# Substitutions in a helical minibinder against LmbU

The binder covered a largely helical surface near the N-terminal end of the target sequence, taken from the Streptomyces protein LmbU. Aromatic and aliphatic side chains formed a hydrophobic patch there, bordered by charged residues.

Target sequence: MVDSSSWCLGDWLVYGQEEFSDRYLRAIEACGLDYQTLRNYAWVARKFELSRRRETLSFQHHAEVSSLPPCEQDKWLDLADEFNWSRNELRRNIRSHRQRDGKSEPPEDCLPKLSAPAERVQRWRKAAELSGDKFEQWVLRALDEAALASLPG

Starting binder, 90 residues: SEADAGLSPEEKKEKAKKLKKLDKRMTKFIVKEYKKLKKRRPGISKKRLKRKLKIARMGRAIVLALFRIFGEDEERLFSFFKKFVKEVFS

In silico complex, binder last:
């Protein structure tokens, strides 16, 4: 069973800052408490709404992914849950993945939501169907081809 | 403190009484919620209970500081505190 006290502390720090603003911070410091250390609890709690918190994983698992985009957070937490990774194993797997990509920081992988006239979207869907591709795969291939044609070679 | 500026001796004495009363209310509430948790979950570990108590006492200290330093309304402070402690011992 995962201890929920860290989540409560984080939520309460977020709520106290919203209710009392800078006075909350100053009250914390007046008590001899290290706000910088407590700030990490608030940061993690702010990143994870109740519905996204995994009861089977520790607060520290969530902290490990808290700086990542939400879609990556969910992906890594799903993997940690499926394979019963410890917090340290989760961290090593994230670090390993980052090094395998050959960059010091992972690139972001979510496309923005796009809107286009329905006629154009219908044509794209038909083209994907004729190519035997799922629509999303067809779109990505088209973007790759456009990028190849545009980049100097 | 900032809230003490310009207070008469009588006003400072009254503030000290309110602080003591607020502290007692919060302490009693912590004990109440602690006992409810132990009754609801008799197998809960001592380590986990100690951590919850430490966090609840931290909240008490912060609320007392908000009252002492900034003169925050004591009923608002106690309402805020109750919400926190219920969550800690939930």
């Amino acid at each position: 069973m995962v201890d929920s006290s860290s989540w409560c502390l984080g939520d309460w720090l977020v709520y106290g800052q919203e209710e009392f603003s800078d006075r909350y911070l100053r009250a914390i410091e007046a008590c001899g408490l290290d706000y910088q250390t407590l700030r990490n609890y608030a940061w993690v709690a702010r990143k994870f709404e109740l519905s996204r918190r995994r009861e089977t994983l520790s607060f520290q698992h969530h902290a490990e992914v808290s700086s990542l985009p939400p879609c990556e957070q969910d992906k890594w937490l799903d993997l940690a849950d499926e394979f019963n990774w410890s917090r340290n194993e989760l961290r090593r797997n994230i670090r390993s993945h980052r090094q395998r990509d050959g960059k010091s920081e992972p690139p972001e992988d979510c496309l923005p939501k796009l809107s286009a006239p329905a006629e154009r979207v219908q044509r794209w869907r038909k083209a994907a169907e004729l190519s035997g591709d799922k629509f999303e795969q067809w779109v990505l291939r088209a973007l790759d081809e456009a990028a190849l044609a545009s980049l100097p070679g | 403190s900032e809230a003490d500026a310009g207070l008469s001796p009588e006003e400072k004495k009254e503030k000290a009484k309110k602080l003591k009363k607020l502290d007692k209310r919060m302490t009693k509430f912590i004990v109440k919620e602690y006992k409810k948790l132990k009754k609801r979950r008799p197998g809960i570990s001592k380590k986990r209970l100690k951590r919850k108590l430490k966090i609840a006492r931290m909240g008490r200290a912060i609320v007392l500081a908000l009252f002492r330093i900034f003169g925050e309304d004591e009923e608002r402070l106690f309402s805020f505190f109750k919400k926190f402690v219920k969550e800690v011992f939930s």

The binder's second helix laid Met58, Ile62, Ala65 and Leu66 across a surface that included the target's Trp12, Phe20, Tyr24, Ala27 and Leu33. Its third helix added Phe80 and Phe84, and the connecting loop met target Arg23 and Arg26.

All structures and changes in binding described here were computed, and none was measured in a laboratory. Each mutant was built on, and compared with, the best design so far, called the baseline.

## E87R

Replacing Glu87 in the binder's third helix with arginine left predicted affinity about the same. The glutamate had touched target Cys8 and sat near the like charge of target Asp11. Arginine formed a salt bridge with that aspartate and reached target Trp12, but it also approached target Arg53, perhaps trading one repulsion for another. The substitution was not kept.

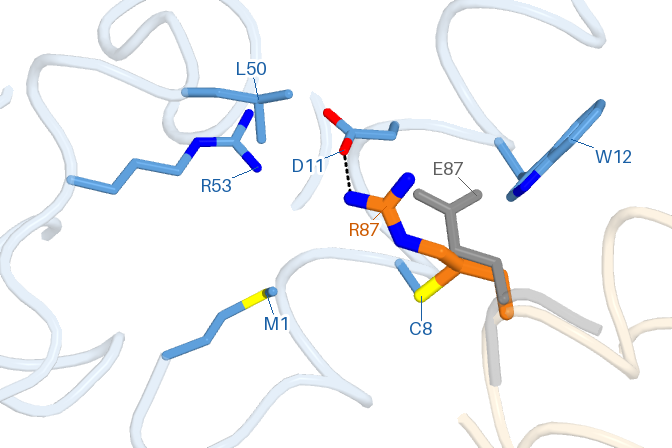
E87R beside target Cys8, Asp11, Trp12 and Arg53, with the old side chain in gray, the new one in orange and target residues in blue. The close-ups each come from a single predicted structure, whose polar contacts are dashed; the description keeps to bonds found in a majority of the models.

## A65Y+E87Y

With tyrosines at binder positions 65 and 87, computed binding was essentially unchanged. Tyr65 retained alanine's contact with target Ala27 and extended to Ala30, while Tyr87 hydrogen-bonded to target Asp11. Both substitutions may have been neutral, or their effects may have cancelled. The starting design remained the baseline.

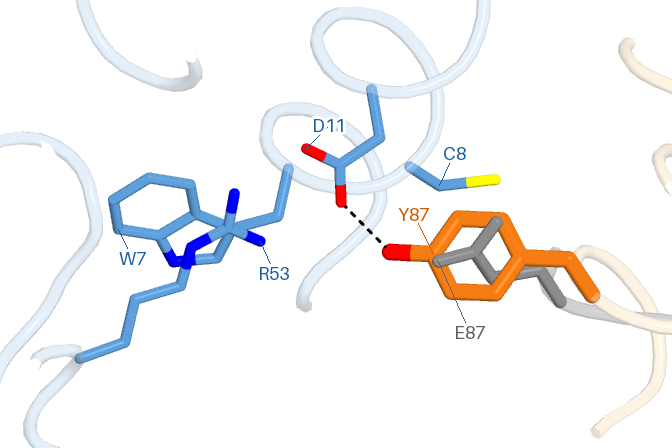
E87Y with target Trp7, Cys8, Asp11 and Arg53.

## F70Y

Changing Phe70 to tyrosine, in the loop after the binder's second helix, increased predicted affinity. Both rings lay against target Arg23 and Arg26, so the local contacts did not explain the gain, although a hydroxyl plausibly suits such a polar edge. Elsewhere, binder Ile55 reached target Tyr41, binder Ala61 met target Leu33, and binder Ile62 shifted from target Ile28 and Leu33 to Leu38. This mutant became the baseline.

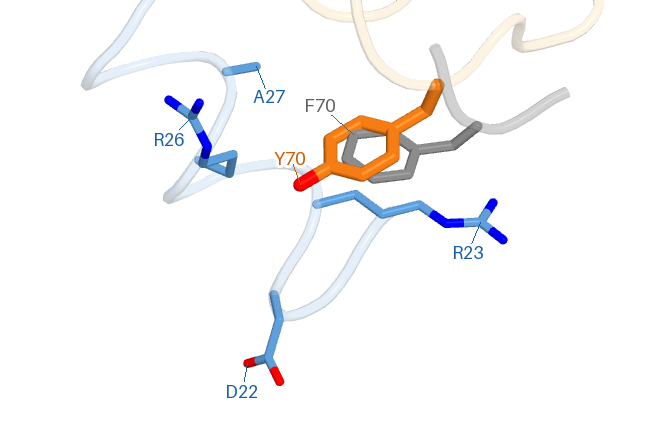
F70Y with target Asp22, Arg23, Arg26 and Ala27.

## G59F

Predicted affinity was lower when phenylalanine replaced Gly59 in the binder's second helix. Glycine had only grazed target Trp12, whereas the ring contacted target Leu9, Trp12 and Leu13. However, binder Glu2 lost its salt bridge to target Arg26, and binder Arg48 lost contacts with target Met1 and Asp3. The added bulk may have disturbed the seating of the helix.

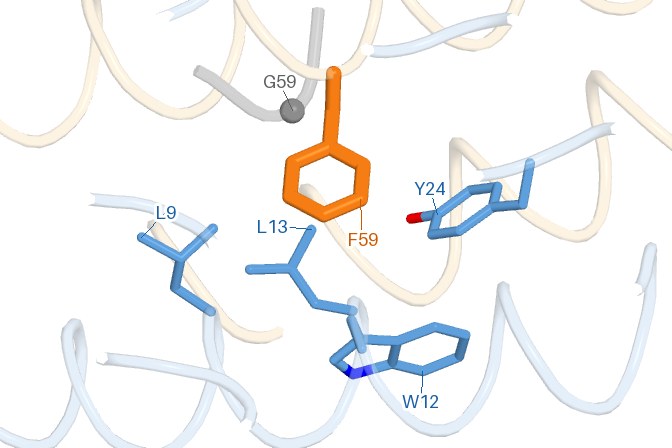
G59F among target Leu9, Trp12, Leu13 and Tyr24.

## I55L+A65Y

Combining I55L and A65Y, both in the second helix, decreased predicted affinity. Leucine preserved isoleucine's contacts with target Ser5 and Leu9 but missed Tyr41. Tyrosine still touched target Ala27 but exchanged Cys31 for Ala30. Either change in packing could have contributed, and the pair was discarded.

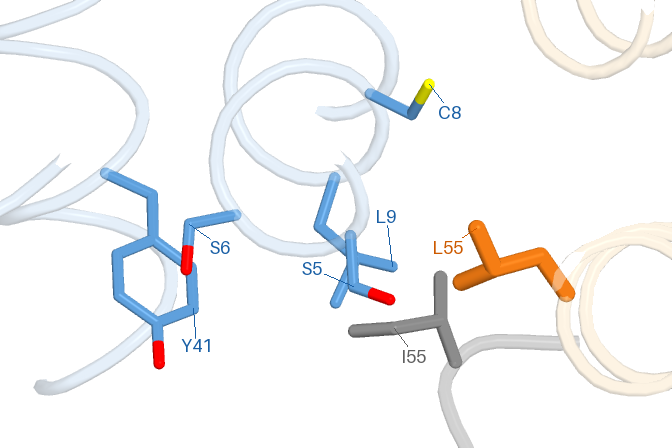
I55L with target Ser5, Leu9 and Tyr41.

## A65Y

With A65Y alone, computed binding went down, so leucine at binder position 55 was not needed for a loss. Alanine had fitted against target Ala27 and Cys31, and tyrosine again lay against Ala27 and Ala30 instead. The helices probably approached too closely here to house a ring comfortably. The earlier neutral result came with binder Tyr87 and Phe70 present, suggesting that the cost depended on the surrounding sequence.

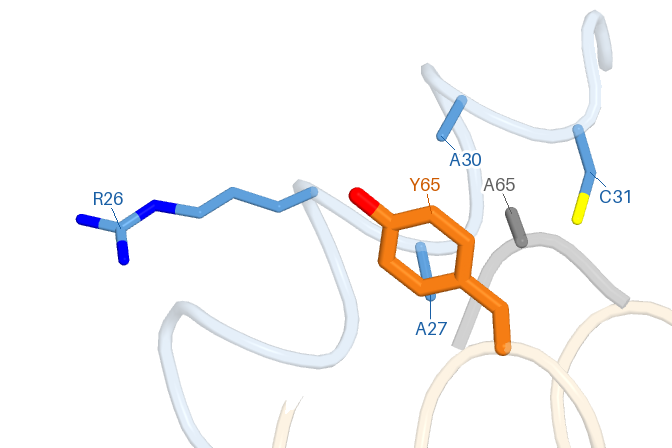
A65Y with target Arg26, Ala27, Ala30 and Cys31.

## A65I

Isoleucine at binder position 65 made predicted affinity much lower. It kept alanine's contacts with target Ala27 and Cys31 and added Ala30, but distant polar links disappeared, including the hydrogen bond from binder Arg51 to target Ser6. Isoleucine branches next to the backbone, and such bulk may be harder to turn away from a tight interface than a tyrosine ring.

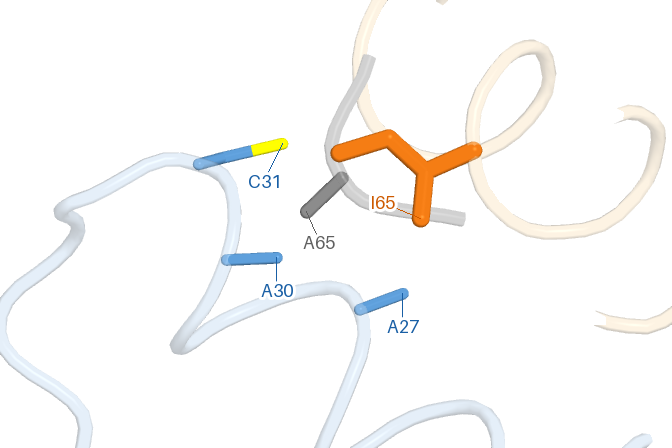
A65I facing target Ala27, Ala30 and Cys31.

## I55L+A65V

Computed binding fell sharply when I55L was paired with A65V. Leucine again lacked the contact with target Tyr41, while valine touched target Ala27 and Cys31 just as alanine had. This mutant fared worse than I55L+A65Y and differed from it only at position 65, which supported the inference that branching near the backbone fitted poorly there.

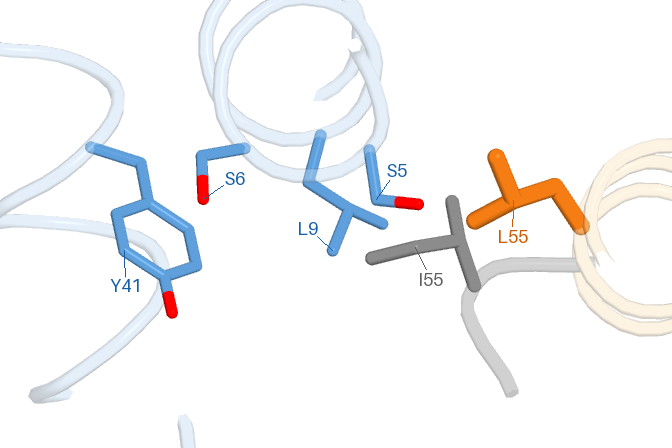
I55L beside target Ser5, Ser6, Leu9 and Tyr41.

## A65Y+E72F

A65Y together with the loop substitution E72F greatly decreased predicted affinity. In the baseline, binder Glu72 had rested against target Phe20 and formed a salt bridge with target Arg23, a bond that phenylalanine cannot make. The mutant could not be placed reliably on the target, so there were no new contacts to explain the loss.

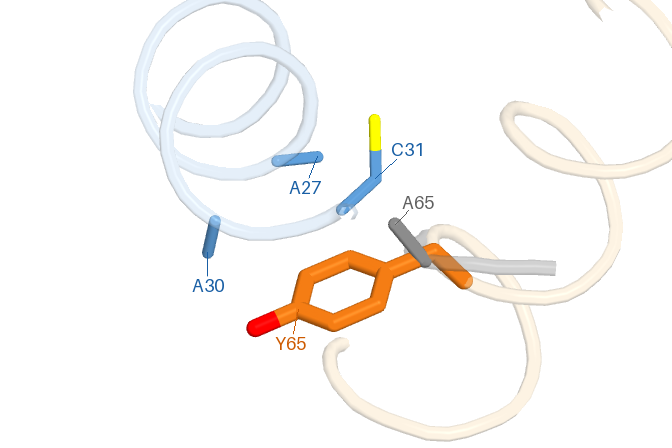
A65Y with target Ala27, Ala30 and Cys31.

## G59W

Tryptophan in place of binder Gly59 lowered predicted affinity. Where glycine had made almost no contact, the indole spread over target Leu9, Trp12, Leu13 and Tyr24. Meanwhile, salt bridges from binder Glu2 to target Arg26 and from binder Lys52 to target Asp3 were lost. As with phenylalanine, extra hydrophobic contact apparently came at the expense of the fit elsewhere.

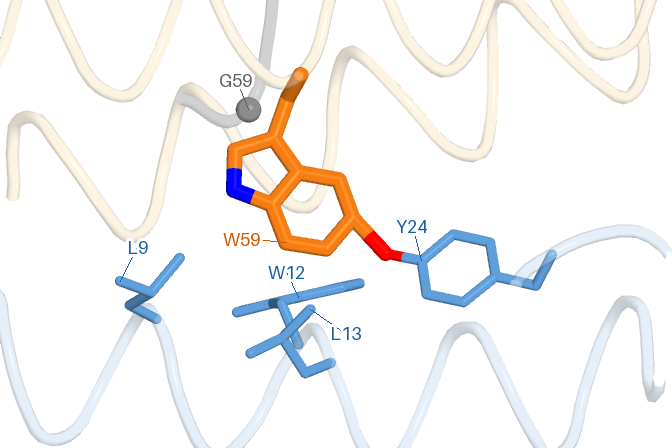
G59W among target Leu9, Trp12, Leu13 and Tyr24.

## A65I+E87K

The A65I+E87K mutant had far lower predicted affinity. Lysine gave up glutamate's contact with target Cys8 for a salt bridge to target Asp11 and a hydrogen bond to target Tyr15. Isoleucine again extended to target Ala30. Since A65I alone had caused a large loss, it probably accounted for this one, and the new polar bonds did not rescue it.

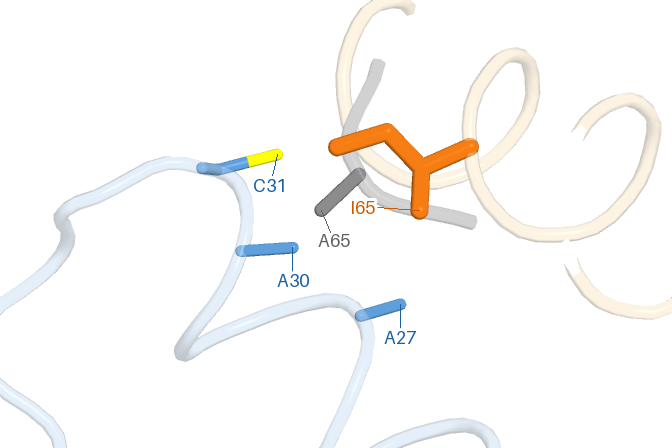
A65I beside target Ala27, Ala30 and Cys31.

## F80M

Exchanging Phe80 in the binder's third helix for methionine sent computed binding steeply down. Phenylalanine had nestled among target Trp12, Tyr15, Gly16, Phe20 and Tyr24, with a backbone hydrogen bond to Trp12. Methionine lost that bond and the contacts with target Gly16 and Tyr24. A glycine surrounded by aromatic residues can leave a hollow, which a flat, rigid ring probably filled better than a flexible chain.

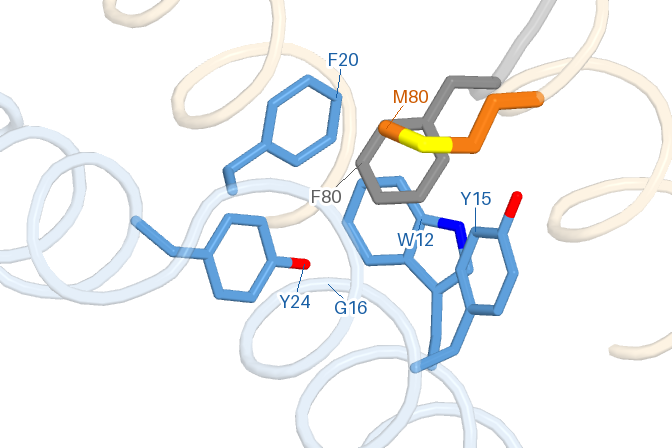
F80M among target Trp12, Tyr15, Gly16, Phe20 and Tyr24.

## R51L+R68I

Predicted affinity decreased greatly with R51L+R68I, which replaced two arginines in the second helix. Binder Arg51 had hydrogen-bonded to target Ser6, and binder Arg68 to the backbone of target Ala30. Leucine merely rested against target Ser5, and isoleucine found no lasting partner. Long polar side chains seemed better suited to these edges, although the two effects could not be separated.

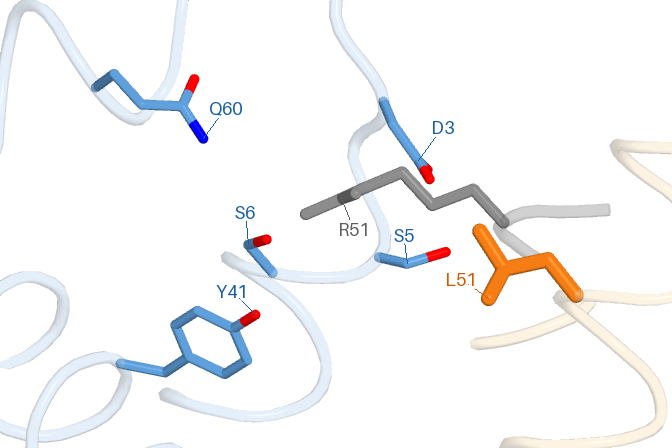
R51L near target Asp3, Ser5, Ser6 and Tyr41.

## K52L

Leucine at binder position 52, also in the second helix, gave lower predicted affinity. The original lysine had formed a salt bridge with target Asp3, whereas leucine only brushed target Ser5. The likely cost was the loss of a charge pair with little hydrophobic burial in return.

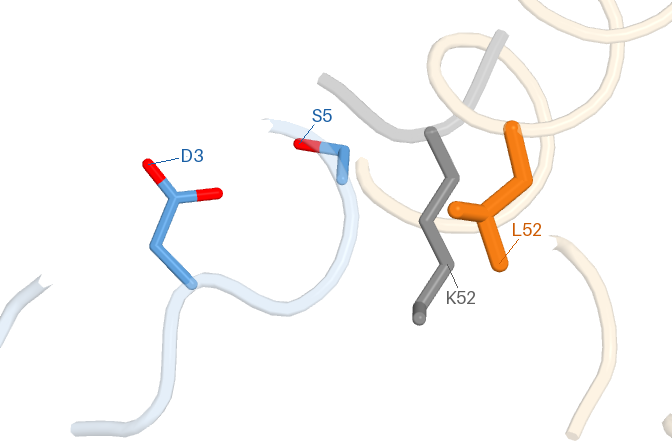
K52L with target Asp3 and Ser5.

## L22F+E72D

Computed binding went up with L22F in the first helix and E72D in the loop. Binder position 22 had no persistent target contact before or after, and the shorter aspartate gave up glutamate's contacts with target Phe20 and Arg23, including the salt bridge. Binder Ile62 regained target Ile28, while binder Tyr70 left target Arg26.

These contacts did not explain the improvement. A change in the binder's own packing or loop shape was possible, but neither substitution was tested alone. Both joined F70Y in the new baseline.

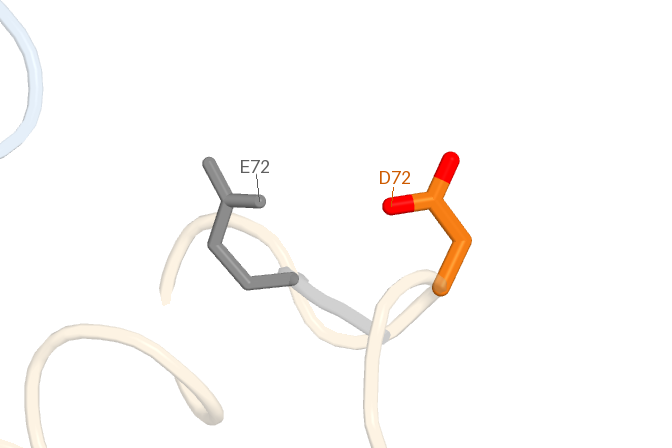
E72D with the old binder laid onto the new pose and no target residue close enough to be drawn.

## A65Y+L66M

Substituting adjacent residues of the second helix, A65Y+L66M, made predicted affinity much lower. Methionine touched the same target residues as leucine, Phe20, Tyr24 and Ala27, and tyrosine added target Ala30 to alanine's contacts. Farther away, binder Lys52 lost its salt bridge to target Asp3, and binder Ile55 lost target Tyr41. Crowding at position 65 may have shifted the helix, but methionine's share remained unknown.

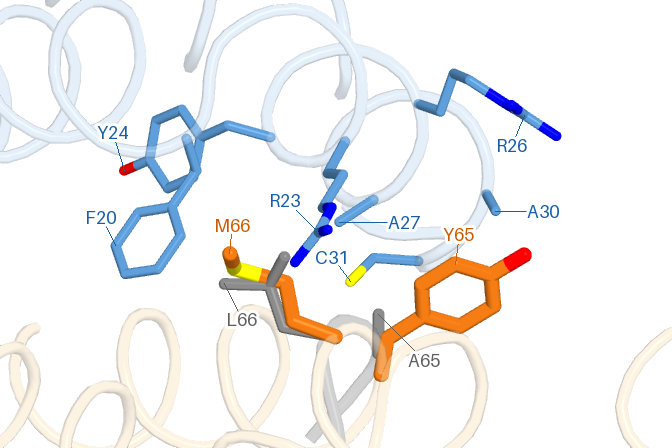
A65Y+L66M with target Phe20, Tyr24, Ala27, Ala30 and Cys31.

## K52H+F80E

A large decrease in predicted affinity followed K52H+F80E. Histidine replaced lysine's salt bridge to target Asp3 with a hydrogen bond to target Ser5. Glutamate kept none of phenylalanine's contacts in the aromatic hollow, consistent with the cost of burying a charge. Other substitutions at each position had already lowered computed binding, so both may have contributed.

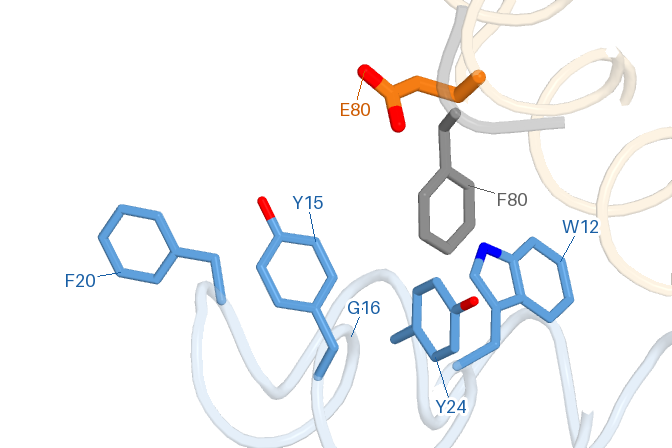
F80E with target Trp12, Tyr15, Gly16, Phe20 and Tyr24.

## L66E+I69F

With L66E+I69F, near the end of the second helix, computed binding dropped far below the baseline. Glutamate retained leucine's contact with target Phe20 but lost Tyr24 and Ala27. Phenylalanine lay against target Ala27 and Ala30, whereas isoleucine had met Arg26 and Ala27. A carboxylate on the hydrophobic patch was a plausible cause, though it was not isolated.

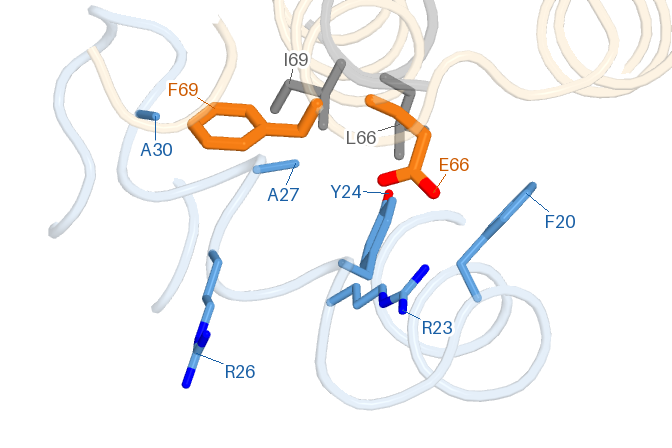
L66E+I69F with target Phe20, Tyr24, Arg26, Ala27 and Ala30.

## The resulting design and the preferences of LmbU

The best design was F70Y+L22F+E72D. Its predicted affinity was much higher than that of the starting binder, and its interface was modelled with confidence.

Final sequence: SEADAGLSPEEKKEKAKKLKKFDKRMTKFIVKEYKKLKKRRPGISKKRLKRKLKIARMGRAIVLALFRIYGDDEERLFSFFKKFVKEVFS

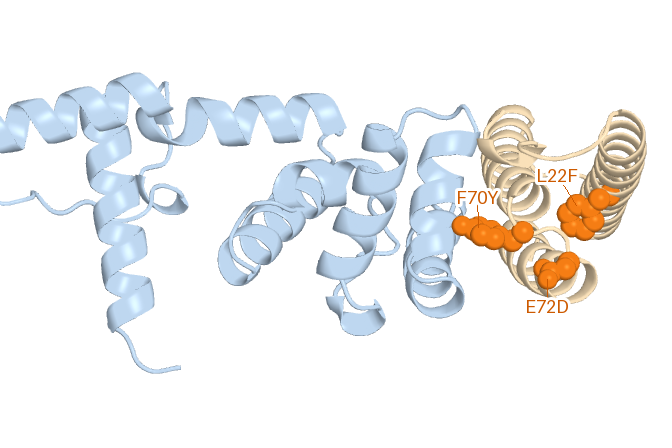
The final complex, with the target in pale blue, the binder in pale orange and the side chains of L22F, F70Y and E72D as orange spheres.

The predictions favored a hydrophobic center, with an aromatic ring at binder position 80 over target Gly16 and its aromatic neighbors. Binder Ile55, Met58, Ile62, Leu66 and Phe84 completed this surface, although none was varied alone. Small residues were preferred at two positions along the second helix, glycine at 59 and alanine at 65.

Around this center, the predictions favored polar side chains. Binder Arg48, Arg51 and Lys52 offered positive charge to target Asp3, and tyrosine was preferred to phenylalanine at position 70, beside target Arg23. Binder Phe22 and Asp72 were supported only as a pair, and new polar bonds from position 87 brought no evident benefit.

The changes to avoid, by these predictions, were rings at binder position 59, bulky or branched residues at 65, loss of the ring at 80 and hydrophobic replacements for the basic residues at the edge. Acidic residues on the hydrophobic patch probably belonged with them. Several disfavored mutants gained local contacts while losing distant ones, so a side chain was best judged by the fit of the whole interface.